Biochemist: The site on this DUF4442 domain-containing protein from Bacteroidota mixes oily side chains with charged residues and exposed backbone. How does a 65-residue minibinder cover the greasy parts while satisfying the polar ones?

The target is: MLNKLPAAFFAGLRIEFFNETKAAVAVKQKWFNKNPFGSVYFAVLTMAAEMSTGVLCMANIYKRNPAVSMLVIKTEAVFYKKATGKILFTCLNGTAITALIDDAIATGEGRTIACQSTGRNEAGEIVAEIYCTWSFKVKTIKQ

The starting binder is: DDDDEDEEYKEFKEVEAELQEAYDNGNEEKVVEIVMKTAKESDNEDIISYAFFIAMQMLSSEENQ

Co-folded model of the target and the binder:
Amino acid sequence: MLNKLPAAFFAGLRIEFFNETKAAVAVKQKWFNKNPFGSVYFAVLTMAAEMSTGVLCMANIYKRNPAVSMLVIKTEAVFYKKATGKILFTCLNGTAITALIDDAIATGEGRTIACQSTGRNEAGEIVAEIYCTWSFKVKTIKQ
Amino acid sequence: DDDDEDEEYKEFKEVEAELQEAYDNGNEEKVVEIVMKTAKESDNEDIISYAFFIAMQMLSSEENQ
């Protein structure tokens, strides 16, 4: 059961844009206005960053033949500044993900990639860099 | 206002139910299909974001980290 569904909804996570090459996920500013401590929780920032990498991965495995599975195996974060206001997490790893999946399909071998999501405030300052390592495996057909 | 919330709530519950069924069956390909279809068909950005968030939780919970 997904116990975090209400938290994500109230945190105001929103996909701002995605395609196969990039994805951006925002944490909505309204929670900042109601919390004078300016505390966008670490878990919320991590959720937004992971979402930006996962959306991009999903867009890249969608309709692949043979099917490709995806699984997060590691998350790491570096925080540089207090995250206040609207924070936008952008992952630009789409081309690398596409190439990795093409290679996995061509070889039948599993592959992993560390995807970087960069969180920026409204002033354009980097507040966090979050890395999600995704594992991809090609579903094989046994003879 | 209640009508608007009821309709949005209904759409949330429908997407949630489809994703839950796919997850319960271990069908990750279906989870991805549902969220990509939702992104194409829904006019509600909150529902689209919600669908992807659920899928992320399902995929993350499948790992042993």

Structural biologist: We can compare mutations, each made on the best design so far and judged against it. All structures and binding outcomes here are computer predictions, not measurements.

Biochemist: How does the variant with Glu16→Met and Glu63→Lys bind?

Structural biologist: It is predicted to bind more weakly than the start, so both are dropped. Binder position 16 in helix 1 and position 63 in a loop have no lasting target contact before or after, leaving the loss unexplained.

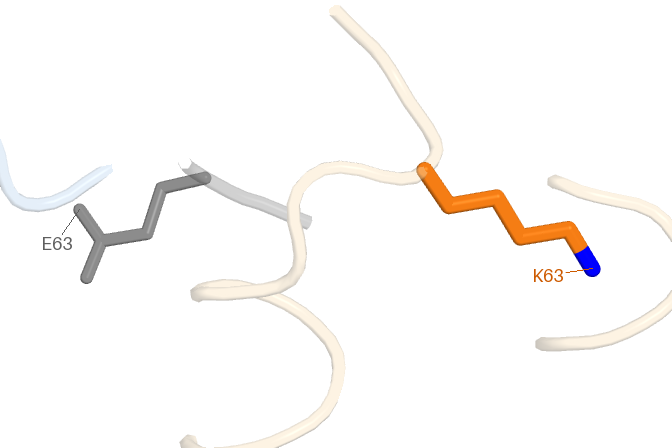
Glu63→Lys, with the old side chain gray and the new orange; target residues, blue in other close-ups, are too distant to appear. Only one of the repeated predictions is pictured each time, with dashes for its possible hydrogen bonds; a bond that most other predictions lack is treated as absent in the text.

Biochemist: Would Ser49→Thr mature affinity?

Structural biologist: Yes, predicted affinity improves, and it is kept. This helix 3 residue retains its hydrogen bond to the target's Ile15 backbone and now also nestles against target Leu13, Arg14, Ile15 and Met51. The added methyl probably fills space while the hydroxyl keeps its partner.

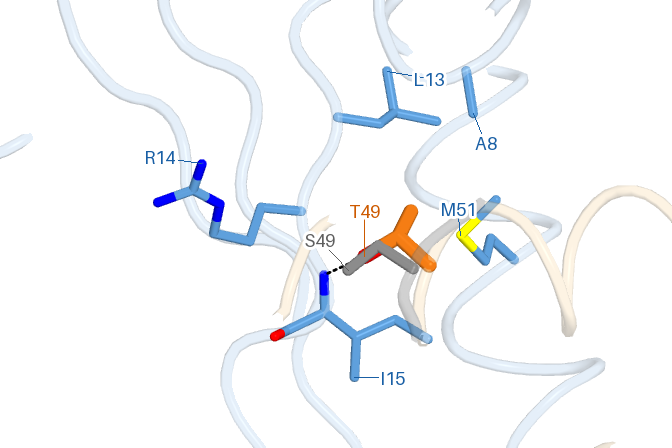
Ser49→Thr beside target Leu13, Arg14, Ile15 and Met51.

Biochemist: Is Met56→Gln likely to make the binder stickier?

Structural biologist: No, modelled binding is about unchanged, so methionine stays. From helix 3, it reaches target Glu50, Met51, Gly54, Met58 and Trp134. Glutamine, similarly flexible but polar, keeps only the last two, suggesting that some of this packing is dispensable.

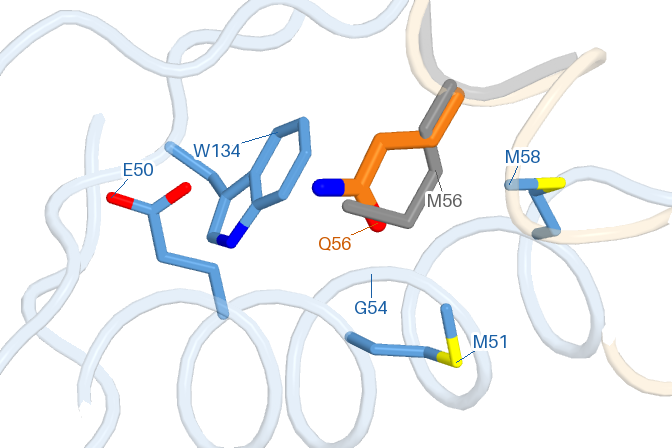
Met56→Gln with target Glu50, Met51, Gly54, Met58 and Trp134.

Biochemist: How does Met56→Phe compare?

Structural biologist: Its computed binding is weaker, and it is set aside. The ring gains target Val55 but loses Glu50 and Trp134, while binder Leu59 leaves target Met58. A rigid aromatic may fit here less easily than a flexible chain.

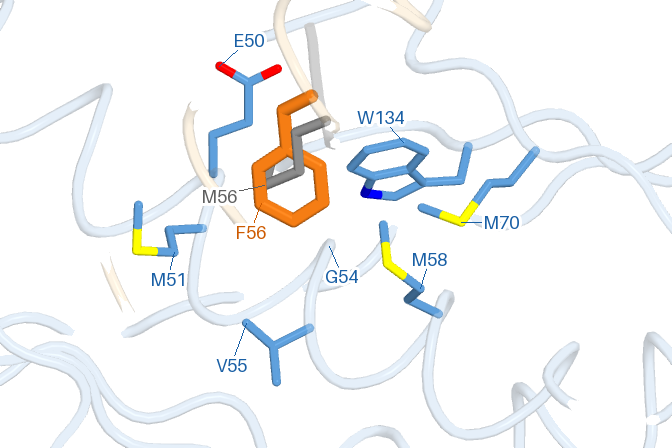
Met56→Phe among target Met51, Gly54, Val55, Met58 and Trp134.

Biochemist: Do Gln20→Trp and Met36→Val improve affinity?

Structural biologist: No, they sharply erode predicted affinity and are discarded. Binder position 20 has no stable target contact either way. Met36, in binder helix 2, spans target Phe18, Ala59 and Tyr62, whereas the shorter valine reaches only Tyr62. Lost reach is a plausible cause, though the mutations are not separated.

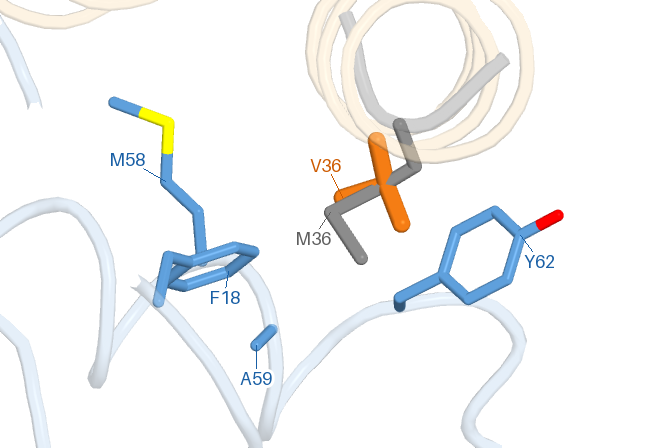
Met36→Val with target Phe18, Met58, Ala59 and Tyr62.

Biochemist: Is the binder stickier with Leu59→Ile and Asn64→Ala?

Structural biologist: It is expected to stick about as well, so neither is adopted. Both isomers at binder position 59 rest against target Met58 and Met70, and the loop alanine only grazes target Leu71. Binder Glu28 trades its salt bridge with target Lys139 for a hydrogen bond to the Met70 backbone, perhaps an even exchange.

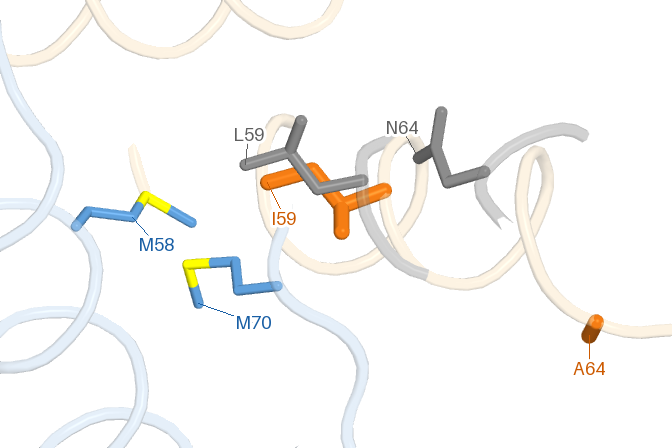
Leu59→Ile and Asn64→Ala with target Met58 and Met70.

Biochemist: What happens to binding with Glu16→Ala and Met56→Ile?

Structural biologist: It weakens in the prediction, and the pair is dropped. Binder position 16 remains off the interface. Isoleucine loses target Glu50, and binder Leu59 again loses target Met58. Branching next to the backbone may be awkward here, although the alanine could contribute.

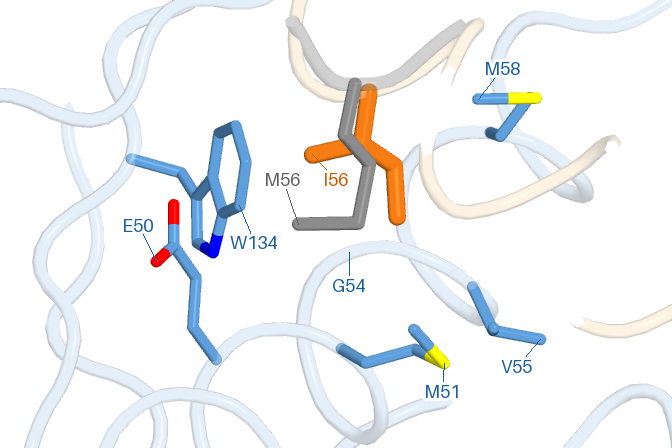
Met56→Ile near target Glu50, Met51, Gly54, Met58 and Trp134.

Biochemist: Would Met36→Leu count as affinity maturation?

Structural biologist: No, computed affinity falls steeply, so methionine remains. Leucine keeps target Phe18 and Tyr62 but misses Ala59. The binder also shifts, and its Thr49 stops packing against target Arg14 and Ile15. Methionine's slender shape seems to matter beyond its hydrophobicity.

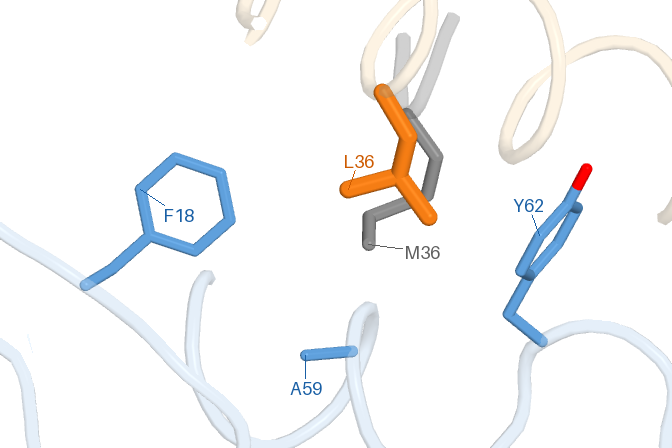
Met36→Leu with target Phe18, Ala59 and Tyr62.

Biochemist: Does Tyr50→Glu make it stickier?

Structural biologist: No, predicted binding stays about level, and tyrosine stays. In helix 3, tyrosine merely brushes target Pro6. Glutamate lies against target Pro6 and Ala8 and hydrogen-bonds to the backbone of Ala7, Ala8 and Phe9. The cost of stripping water from its charge may cancel that gain.

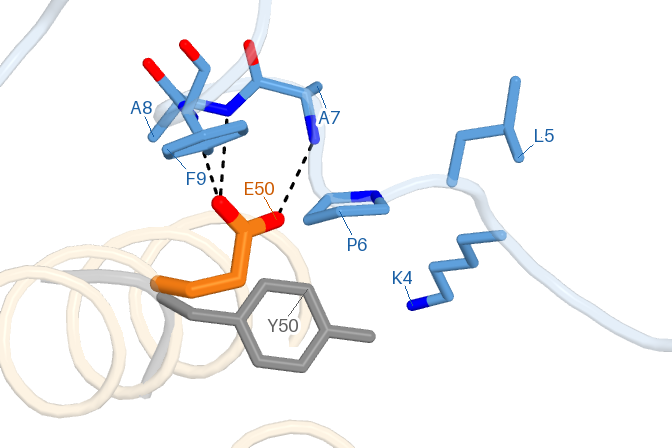
Tyr50→Glu beside target Pro6, Ala7, Ala8 and Phe9.

Biochemist: How does the variant with Tyr50→Leu and Met58→Ser bind?

Structural biologist: More weakly, by prediction, so it is not retained. Leucine touches target Phe9 instead of Pro6. The binder's own Met58 has no persistent target contact, nor does its replacement. Serine might destabilize helix 3, but the contacts don't settle the cause.

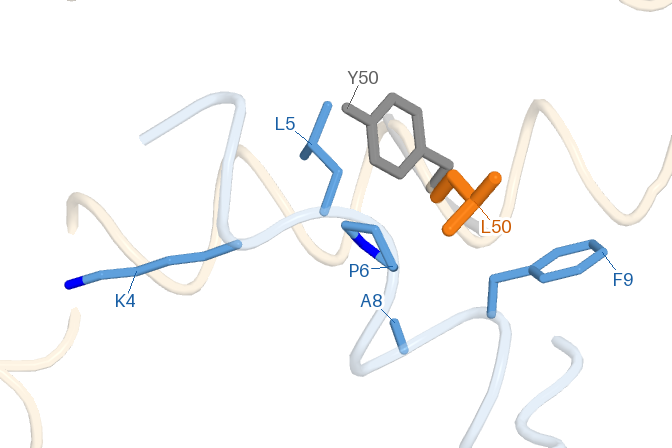
Tyr50→Leu near target Pro6, Ala8 and Phe9.

Biochemist: Do Met36→Tyr and Met58→Gln mature affinity?

Structural biologist: No, modelled affinity is far lower, and both are discarded. Tyrosine contacts target Phe18 and Ala59, even hydrogen-bonding to the latter's backbone, but loses Tyr62 as the binder repositions. Binder position 58 stays uninvolved. The ring may be too bulky, though its effect isn't isolated.

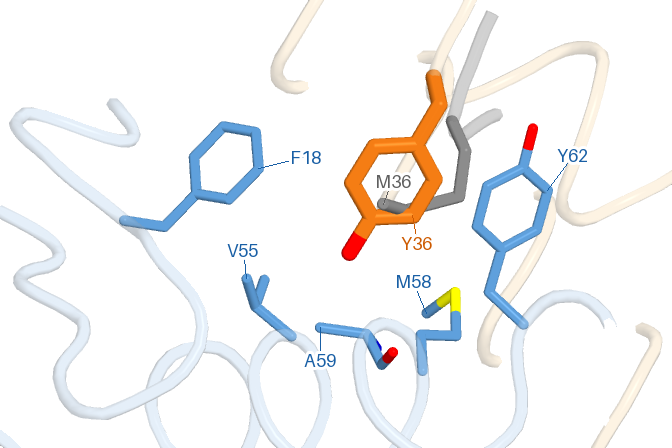
Met36→Tyr among target Phe18, Ala59 and Tyr62.

Biochemist: Are Thr49→Tyr and Ile54→Phe likely to add stickiness?

Structural biologist: No, this variant is expected to be less sticky and is dropped. Tyrosine reaches target Phe10 but gives up the hydrogen bond to the Ile15 backbone, and the binder moves. Binder position 54 holds no steady contact in either form. I suspect the lost bond and added bulk at 49, without excluding the phenylalanine.

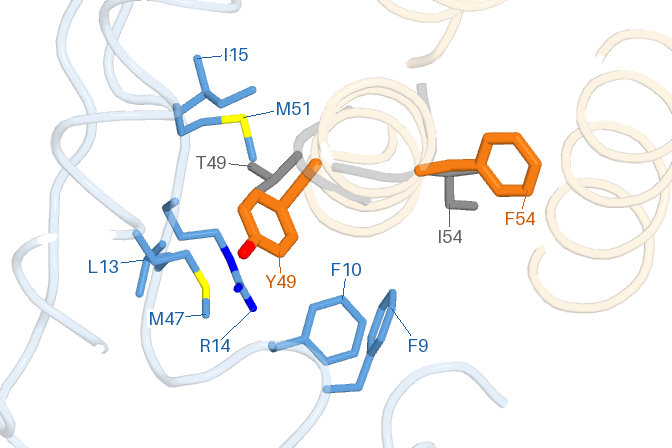
Thr49→Tyr and Ile54→Phe with target Phe10, Leu13, Ile15 and Met51.

Biochemist: How does binding compare with Tyr50→Trp and Phe53→Met?

Structural biologist: It is predicted to be much the same, so neither is taken up. Tryptophan lies against target Ala7 and Phe10, where tyrosine only brushes Pro6. One turn along helix 3, methionine keeps phenylalanine's contacts with target Met47 and Met51 but swaps Ala7 and Ala8 for Phe10 and Leu13. The pair may simply trade one set of oily contacts for a comparable one.

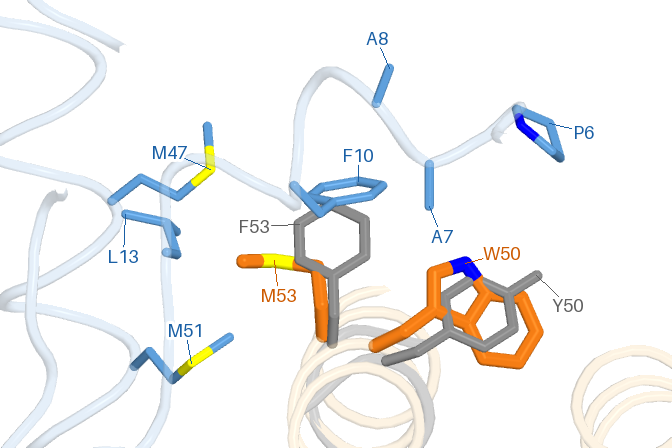
Tyr50→Trp and Phe53→Met with target Ala7, Phe10, Leu13, Met47 and Met51.

Biochemist: Would Glu45→Lys and Ser60→Gln mature affinity?

Structural biologist: Yes, predicted affinity rises, and both helix 3 mutations carry forward. Glutamate forms a salt bridge with target Arg14; lysine still leans on Arg14 but pairs with target Glu16 and hydrogen-bonds to its backbone. Where serine skims target Leu71 and Val72, glutamine packs against Leu71 and bonds to the Val72 backbone. Either longer side chain, or both, could supply the gain.

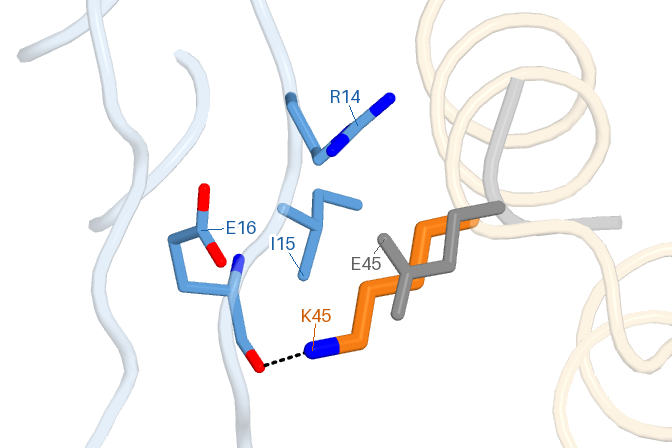
Glu45→Lys beside target Arg14, Ile15 and Glu16.

Biochemist: Is Glu16→Tyr with Glu33→Ile likely to make the binder stickier?

Structural biologist: No, computed binding stays roughly flat, so neither is kept. Binder position 16 still lacks a target partner. In helix 2, Glu33 rests on target Tyr62 while isoleucine hardly reaches it, suggesting that this contact contributes little.

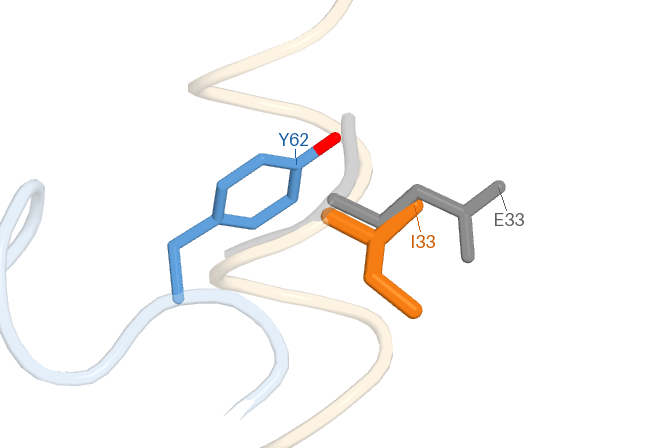
Glu33→Ile beside target Tyr62.

Biochemist: How does the variant with Phe52→Val and Phe53→His bind?

Structural biologist: It is predicted to bind more tightly, and both join the best design so far. Valine keeps target Ile15 and Val55 but releases Phe18 and Met58. Histidine only grazes target Met51, where phenylalanine covers Met47 and Met51. Meanwhile, binder Met36 regains target Phe18 and binder Leu59 regains target Met58, contacts lost when Lys45 and Gln60 arrive. Less bulk on helix 3 may let its neighbours settle, though neither mutation can be credited alone.

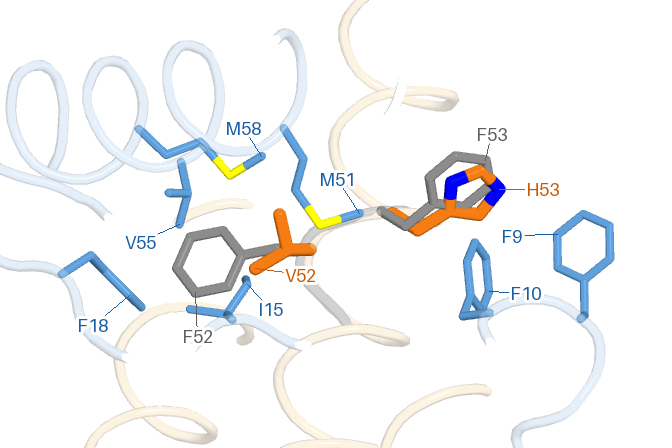
Phe52→Val and Phe53→His with target Ile15, Phe18, Met51, Val55 and Met58.

Biochemist: Do Tyr50→Phe and Met56→Leu raise affinity?

Structural biologist: No, modelled affinity is about the same, so neither is adopted. Neither ring at binder position 50 now holds onto the target. Leucine keeps target Met51, Gly54 and Met58 while losing Glu50 and Trp134.

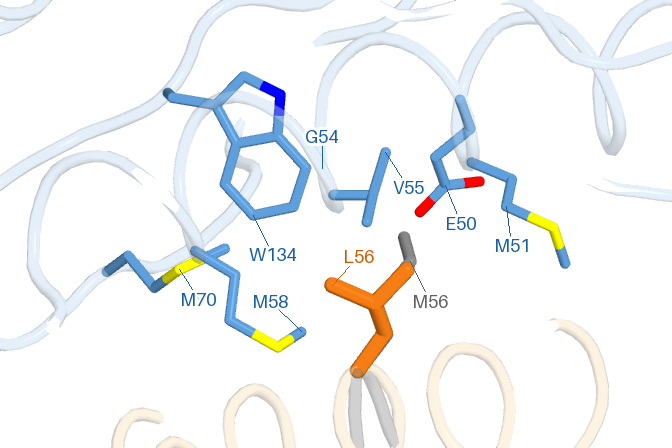
Met56→Leu with target Glu50, Met51, Gly54, Val55, Met58 and Trp134.

Biochemist: Does Met56→Leu alone make the binder stickier?

Structural biologist: No, predicted binding is again about level, and methionine stays. Leucine makes the same contacts with target Met51, Gly54 and Met58, which apparently suffice.

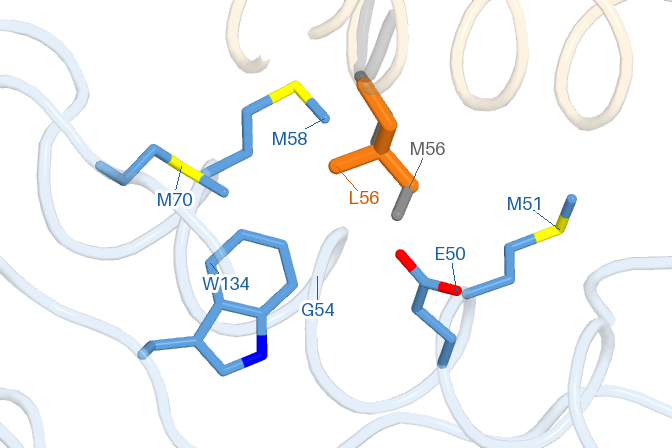
Met56→Leu near target Met51, Gly54, Met58 and Trp134.

Biochemist: Which design is best overall?

Structural biologist: The one combining Ser49→Thr, Glu45→Lys, Ser60→Gln, Phe52→Val and Phe53→His. It is predicted to bind far better than the start, with a confidently modelled interface.

Its sequence is: DDDDEDEEYKEFKEVEAELQEAYDNGNEEKVVEIVMKTAKESDNKDIITYAVHIAMQMLQSEENQ

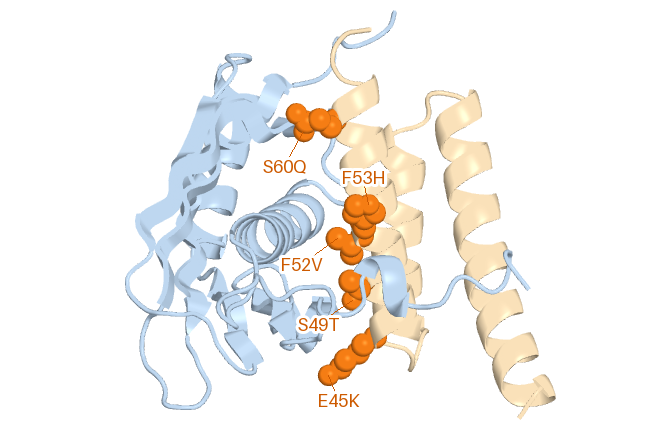
The final complex, with the target pale blue, the binder pale orange and the mutated side chains as orange spheres.

Biochemist: What does this target want from a binder?

Structural biologist: The predictions favor a snug hydrophobic centre with polar anchors. On binder helix 2, they favor Met36 spanning target Ala59 and Tyr62, with Val32 alongside. On helix 3, they favor Thr49, which combines packing with a backbone hydrogen bond, and methionine, leucine or glutamine at 56. Lys45 and Gln60 are favored as a pair, reaching target Glu16 and the Val72 backbone, as are the smaller Val52 and His53.

They argue against replacing binder Met36 or putting phenylalanine at 56 and, less cleanly, against isoleucine at 56 or tyrosine at 49. Extra contacts from binder position 50 bring no predicted benefit.